# Fitting a helical minibinder to a MarR regulator

The binder covered a largely helical surface of its target, a putative MarR transcriptional regulator from Alphaproteobacteria. On one side lay a helix rich in arginine, with an exposed tyrosine near its start. On the other, loops and helices presented a lysine and a mixture of nonpolar and small polar side chains.

Target sequence: MAEIMQKNHSSQSKQRHLDTETSFGYMVRRCHRRFDRLLSHCLSPHGVKPGFWYYLRVLWIRDGVTQRHLSEMTNVSENTTVSMIAAMENAGFVARQRDDVDRRKIIVTLTKKGQAFESKLIGDVARINEIATSGIESADLETCARVLTRMSENLAAEWQGLQTSAKEAS

The starting design was an acidic, three-helix minibinder of 79 residues: SIIEALDKFDESFEEFQEIIDELEKELEANGSLTFDEINEMLLEKEEELREKYFNEFQDEFGMSRDSFDDLFDLYEYGQ

Co-folded model of the target and the binder:
Amino acid sequence: MAEIMQKNHSSQSKQRHLDTETSFGYMVRRCHRRFDRLLSHCLSPHGVKPGFWYYLRVLWIRDGVTQRHLSEMTNVSENTTVSMIAAMENAGFVARQRDDVDRRKIIVTLTKKGQAFESKLIGDVARINEIATSGIESADLETCARVLTRMSENLAAEWQGLQTSAKEAS
Amino acid sequence: SIIEALDKFDESFEEFQEIIDELEKELEANGSLTFDEINEMLLEKEEELREKYFNEFQDEFGMSRDSFDDLFDLYEYGQ
């Protein structure tokens, strides 16, 4: 990103720095970091590592899935996923067992502790959102949500187009 | 052990966040820096810290570069 912006700097007096007041990538990244830091602060007294909740989010939607499925849904390598799931099992959030039909598959299920933690996380996220949106008008928040959704869609479409072009050129 | 490495990683990542937050505050308070300049300096510091922590985790736990970067990216970006 920074290198691309650097190369776009082209000529004297006509070229200005990239419009820093509208560097949306930077602003989104900064907000994300601050949300995560508060969430981690809320989760740490309960023994939940930041890495755990990315997997817990998947399991709360669909329990009893393979370690490979978790790797795919988080876009984290299988080796790292296996290590994280082992740590989650040790902390009491999940259990692992071999599938009765295909013994090569390791099935990950939530424990009672892992299931119960969902409501805590939802509450923490809601509170953090309240803090983040304090003093902001509802209409502005609605506009912000629409804008962020549209930007995400625009970026996804560009990436899909690049992936399609690369495949066709081969 | 993997548990010890993850506990240490939590501490290191929290320290990383604190350092970046403090640096950001200092750079914003400067008043003469653009967002581009601030962002570039923050990214440079993040790379410095990522390298420092990788060296520590490689030395202490034998963690590979790929495994460390996976973990760091998961924590930083939520993959």
């Amino acid at each position: 990103m920074a290198e691309i912006m650097q190369k776009n700097h082209s000529s004297q007096s006509k070229q200005r720095h990239l419009d820093t007041e509208t560097s949306f990538g930077y602003m989104v990244r900064r907000c994300h970091r601050r949300f995560d830091r508060l969430l981690s602060h809320c989760l740490s007294p309960h023994g939940v590592k930041p890495g755990f909740w990315y997997y817990l989010r998947v399991l709360w939607i669909r329990d009893g899935v393979t370690q490979r499925h978790l790797s795919e849904m988080t876009n984290v390598s299988e080796n790292t996923t296996v290590s994280m799931i082992a740590a989650m099992e040790n902390a009491g959030f999940v259990a692992r067992q071999r599938d009765d039909v295909d013994r090569r598959k390791i099935i990950v299920t939530l424990t009672k502790k892992g299931q119960a933690f969902e409501s805590k996380l939802i509450g923490d996220v809601a509170r953090i959102n309240e803090i983040a949106t304090s003093g902001i008008e509802s209409a502005d928040l609605e506009t912000c949500a629409r804008v962020l959704t549209r930007m995400s869609e625009n970026l996804a479409a560009e990436w899909q187009g690049l992936q399609t072009s690369a495949k066709e050129a081969s | 052990s993997i548990i010890e490495a993850l506990d240490k990683f939590d501490e290191s990542f929290e320290e990383f966040q604190e350092i970046i937050d403090e640096l950001e505050k200092e750079l914003e308070a400067n008043g003469s820096l653009t967002f581009d300049e601030i962002n570039e300096m923050l990214l440079e510091k993040e790379e410095e810290l990522r390298e420092k922590y990788f060296n520590e985790f490689q030395d202490e736990f034998g963690m590979s570069r790929d495994s460390f970067d996976d973990l760091f990216d998961l924590y930083e970006y939520g993959q």

All structures and outcomes were computed, and none was measured in a laboratory. Each variant was compared with the parent sequence, meaning the best design up to that point.

## The second helix and the ends of the binder

The first variant changed binder leucine 43 to methionine, at a position in helix 2 that only grazed target Arg29. Predicted binding was about the same, and the leucine stayed. Met43 reached the arginine no better, although binder Ile38 now rested against target Tyr26.

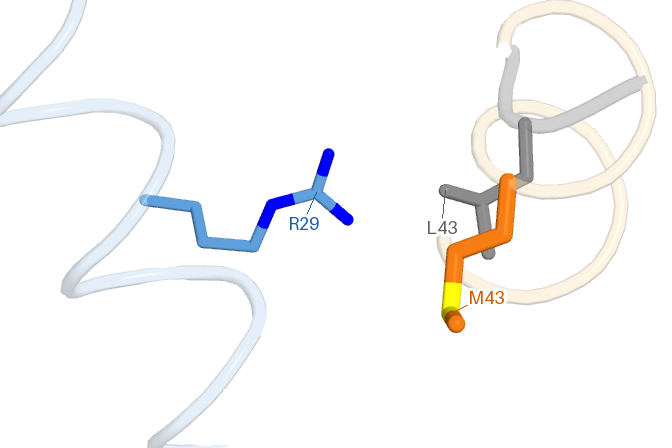
Leucine 43 to methionine beside target Arg29, with the old side chain in gray, the new one in orange and the target in blue. These views use one predicted model apiece and draw its polar contacts as dashes; the text follows the consensus of the predictions, so the two can differ.

Next, aspartate 7 to glutamate was combined with threonine 34 to serine. Asp7 had formed a salt bridge with target Lys49, while Thr34, in a loop, had no regular partner. The variant scored level with the parent sequence and was set aside. Glu7 only brushed Lys49, and Ser34 lightly touched target Arg16. The lost bridge may have been dispensable because binder Asp10 also paired with that lysine.

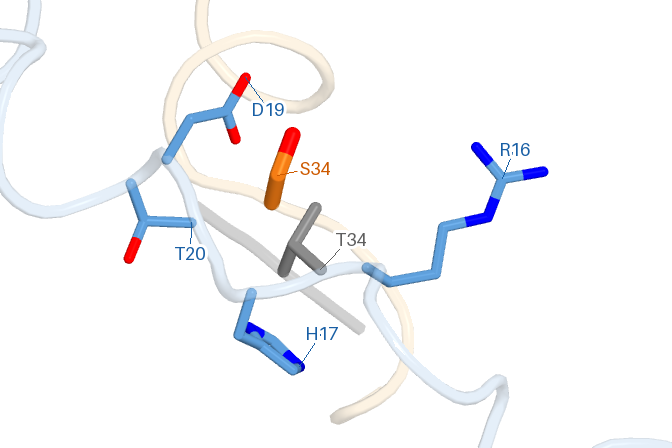
Threonine 34 to serine, with target Arg16, His17, Asp19 and Thr20.

Leucine 6 to glutamine came with phenylalanine 35 to leucine. Leu6 had lain against target Lys49 and Met84, and Phe35 against target Tyr26. Predicted binding hardly moved, and neither substitution was kept. Gln6 skimmed target Met84 and Ala87, and binder Ile3 lost its contact with Ala87. Leu35 still met Tyr26, suggesting that this contact did not require an aromatic ring.

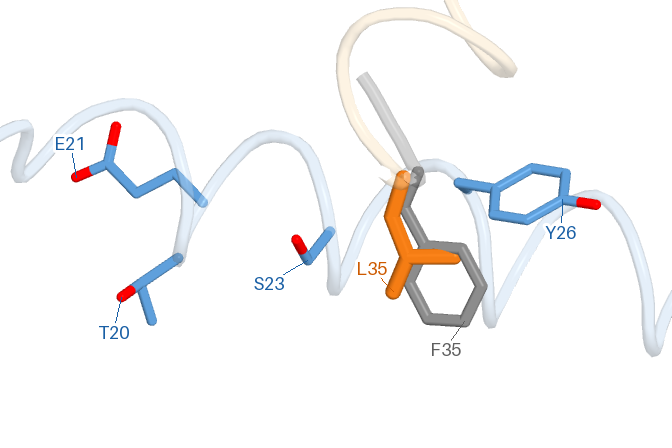
Phenylalanine 35 to leucine near target Thr20, Glu21, Ser23 and Tyr26.

At the binder's C terminus, glutamine 79 to asparagine shortened a side chain in glancing contact with target Thr74, Asn75 and Val76. The result was essentially a tie, so the parent sequence stood. Asn79 touched the same residues and target Arg57 just as faintly, which probably explained why its length mattered little.

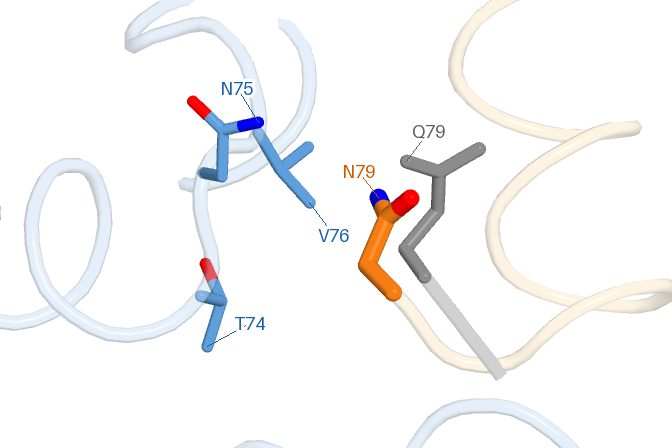
Glutamine 79 to asparagine alongside target Thr74, Asn75 and Val76.

Leucine 42 to phenylalanine enlarged a helix 2 residue that leaned on target Tyr26. This variant was predicted to bind about as well as before and was not retained. Phe42 kept the contact, binder Glu28 and Ile38 also engaged Tyr26, and binder Asp70 gained a hydrogen bond to the backbone of target Ser77. These extra contacts brought no evident benefit.

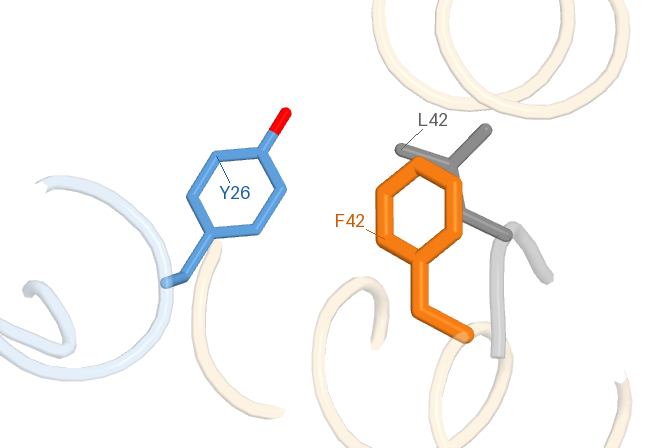
Leucine 42 to phenylalanine next to target Tyr26.

## The hydroxyl groups of target Ser77 and Thr80

In helix 3, aspartate 70 to tyrosine replaced a residue that hydrogen-bonded to target Ser77 and Thr80 and sat close against the latter. Predicted binding was far weaker, and the aspartate was kept. The variant could not be placed on the target with confidence, so its contacts were unknown. A compact carboxylate accepts hydrogen bonds well from neighboring hydroxyl groups, and a bulky ring plausibly could neither fit there nor replace those bonds.

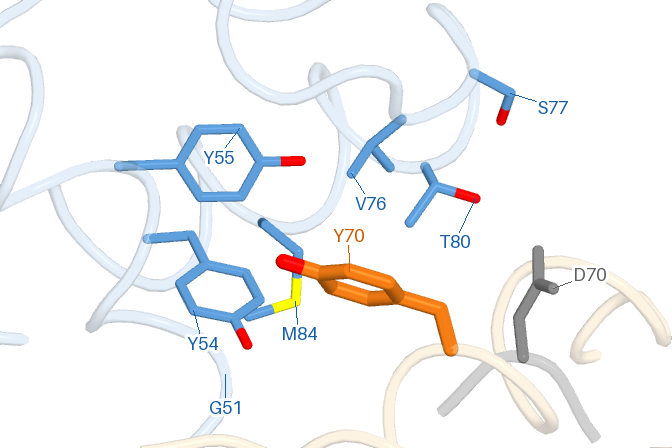
Aspartate 70 to tyrosine among target Tyr54, Val76, Ser77, Thr80 and Met84.

## Target Tyr26 and the arginine-rich helix

Phenylalanine 35 to glycine removed a side chain that had rested on target Tyr26. The variant scored above the parent sequence and replaced it. Gly35 made only slight contact with target Asp19, Thr20, Ser23 and Tyr26, but binder Glu24 and Ile38 now packed against Tyr26, and Glu28 hydrogen-bonded to it. Removing bulk, which leucine had largely preserved, may have let the binder settle more closely. Some of the same contacts had appeared in neutral variants, however, so they were an incomplete explanation.

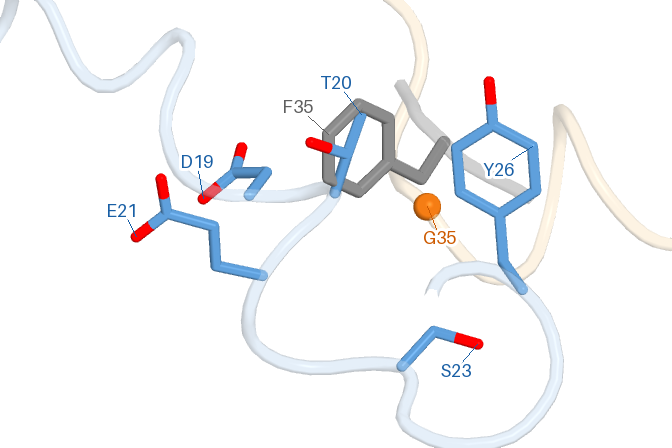
Phenylalanine 35 to glycine, with target Asp19, Thr20, Glu21, Ser23 and Tyr26.

On this new background, glutamine 17 to tyrosine was paired with aspartate 21 to glutamate. Both helix 1 residues had contacted target Arg37, Gln17 by packing and Asp21 through a salt bridge. Predicted binding was stronger, and both substitutions were carried forward.

Tyr17 lay against target Arg33, Asp36 and Arg37 and hydrogen-bonded to Asp36. Glu21 packed along Arg33 and Arg37 and formed salt bridges with Arg33 and Arg34, while elsewhere binder Asp70 drew away from target Val76. An aromatic ring can cover the long side chains of arginines, and glutamate reaches farther than aspartate. Either feature could have helped, since neither substitution was tested alone.

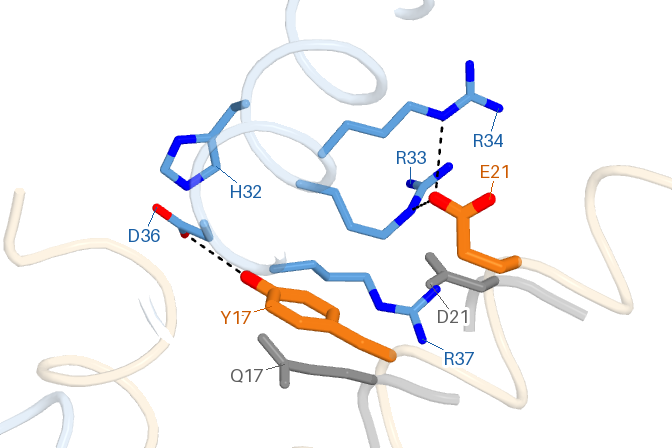
Glutamine 17 to tyrosine and aspartate 21 to glutamate facing target Arg33, Arg34, Asp36 and Arg37.

Asparagine 39 to histidine altered a helix 2 residue that touched target Tyr26 and hydrogen-bonded to target Arg29. There was no clear change in predicted binding, and the parent sequence remained. His39 lay against target Gly25 and Tyr26 without that hydrogen bond. Binder Tyr77 took up a bond to Arg29, while binder Thr34 left target Arg16, so gains and losses may have canceled.

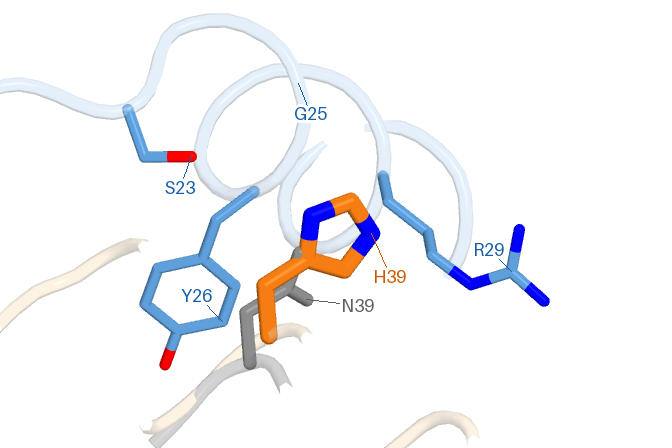
Asparagine 39 to histidine near target Ser23, Gly25, Tyr26 and Arg29.

Asparagine 39 to histidine was then joined by serine 32 to lysine, at a loop position that had grazed target His17. The pair scored about even with the parent sequence and was not adopted. His39 again met Gly25 and Tyr26, and Thr34 again lost Arg16. Lys32 found no lasting partner, so its charge probably had little influence.

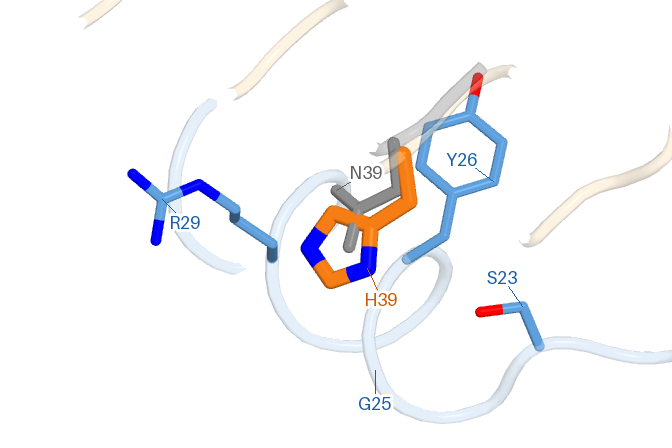
Asparagine 39 to histidine in the paired variant, with target Ser23, Gly25, Tyr26 and Arg29.

## The patch around target Tyr54

Leucine 74 to glycine was tried together with glycine 78 to alanine. Leu74, in helix 3, had nestled against target Gly51 and Tyr54, whereas Gly78 had scarcely reached Tyr54. The variant was predicted to bind far worse and was discarded.

The binder shifted on the target, with Gly74 making a backbone hydrogen bond to target Trp53 and Ala78 brushing target Arg57. Helix 3 gained contacts with target Val76, Thr80 and Met84, but binder Tyr17 lost Asp36, and Glu21 no longer packed along Arg33. Loss of a hydrophobic anchor was a likely cause, perhaps compounded by glycine's poor helix propensity, though a contribution from Ala78 could not be excluded.

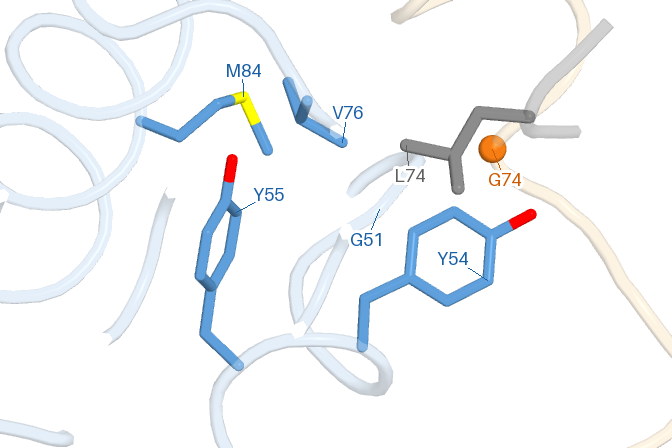
Leucine 74 to glycine opposite target Gly51, Tyr54, Tyr55, Val76 and Met84.

## Around target Arg29 and Arg30

Glutamate 24 to aspartate was combined with asparagine 39 to histidine. Glu24 had hydrogen-bonded to target Tyr26, lain against Tyr26 and Arg30, and formed salt bridges with Arg33 and Arg34. Asn39 had contacted Tyr26 and Arg29. This variant was predicted to bind better and became the parent sequence.

Asp24 kept the Tyr26 interactions and paired with Arg30 and Arg33, while His39 covered Gly25 and Tyr26. Binder Glu21 lost its packing against Arg33, and Glu28 its bond to Tyr26. Because His39 alone had been neutral, the shorter acid may have suited these arginines better, either by itself or in concert with the histidine.

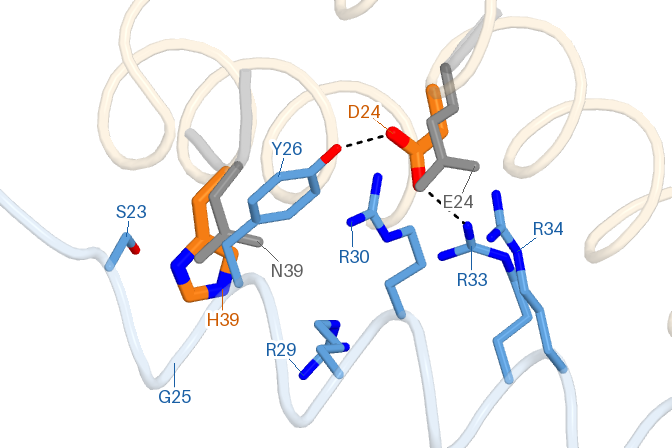
Glutamate 24 to aspartate and asparagine 39 to histidine, with target Gly25, Tyr26, Arg29, Arg30, Arg33 and Arg34.

Glutamate 76 to methionine took the charge from a helix 3 residue that made a salt bridge with target Arg29 and a backbone hydrogen bond with target His32. Predicted binding was weaker, so the glutamate stayed. Met76 had no stable contact, binder Tyr17 lost target Asp36, and binder Ile3 lost target Ala87. New packing of binder Phe13 against target Ser40 and Pro50 apparently could not make up for the missing charge pair.

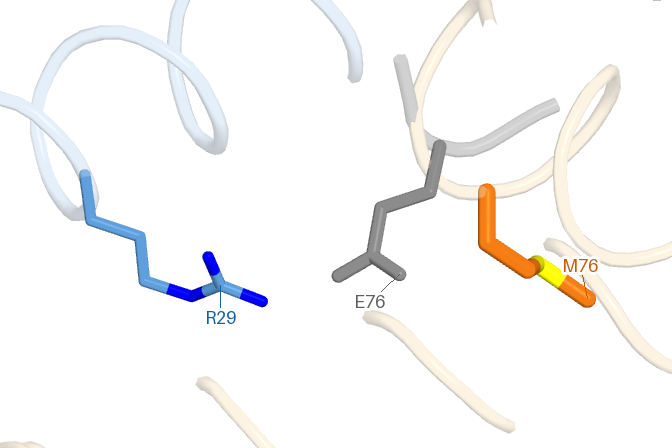
Glutamate 76 to methionine beside target Arg29.

Glutamate 76 to methionine appeared again with aspartate 66 to glutamate, at a position with no consistent target partner. The variant scored below the parent sequence and was dropped. Glu66 only skimmed target Ser77, and Met76 remained disengaged. Phe13 made the same new contacts, but Tyr17 lost its bond to Asp36, and binder Asp24 its bridge to Arg30. The loss of Glu76 was again the likely cause.

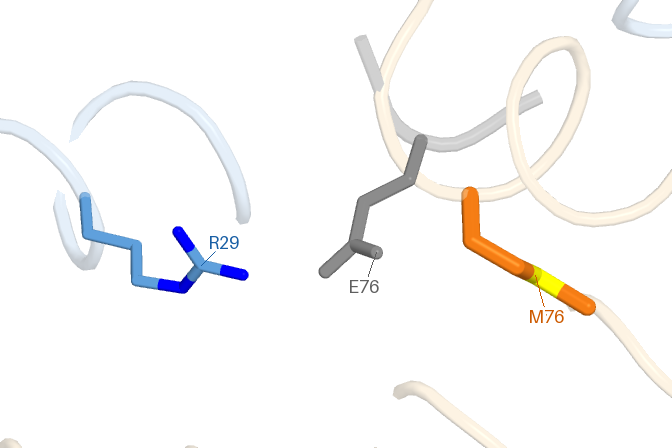
Glutamate 76 to methionine in the paired variant, with target Arg29.

Serine 32 to lysine, at a position now lacking regular target contact, was also combined with glutamate 76 to methionine. The pair was predicted to bind worse, leaving the parent sequence in place. Neither new side chain held on to the target, Phe13 again met Ser40 and Pro50, and Tyr17 again lost its hydrogen bond. The pattern shared by all the Met76 variants suggested that Glu76 helped to position the wider interface.

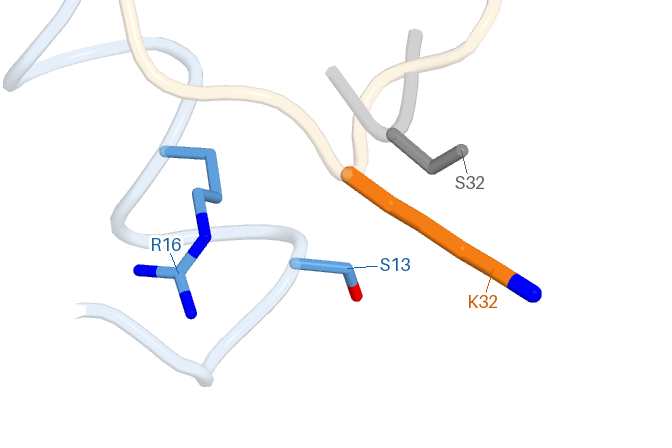
Serine 32 to lysine, with target Ser13 and Arg16.

## The interface as a whole

The best design carried glutamine 17 to tyrosine, aspartate 21 to glutamate, glutamate 24 to aspartate, phenylalanine 35 to glycine and asparagine 39 to histidine. Its predicted binding was far stronger than that of the starting design, and its interface was modeled with confidence.

Final sequence: SIIEALDKFDESFEEFYEIIEELDKELEANGSLTGDEIHEMLLEKEEELREKYFNEFQDEFGMSRDSFDDLFDLYEYGQ

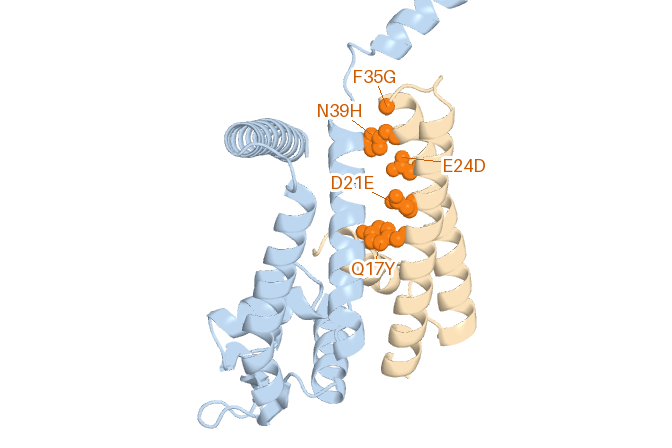
The final complex, with the target in pale blue, the binder in pale orange and the side chains that differ from the start as orange spheres.

The predictions favored acidic side chains facing the target's arginines, notably Glu21, Asp24 and Glu76, together with Tyr17 lying across Arg33 and Arg37 and bonding to Asp36. Around target Tyr26 they favored glycine at binder position 35, with Ile38, His39 and Leu42 supplying the packing. The gains at positions 17 and 21, and at 24 and 39, were seen only as pairs.

On the other side of the site, the predictions favored a small hydrogen-bond acceptor at position 70 and, probably, a hydrophobic side chain at 74. They argued against a bulky ring at 70, glycine at 74 with alanine at 78, and methionine in place of the acid at 76. The substitutions tried at positions 6, 7, 32, 34, 42, 43 and 79 made little apparent difference.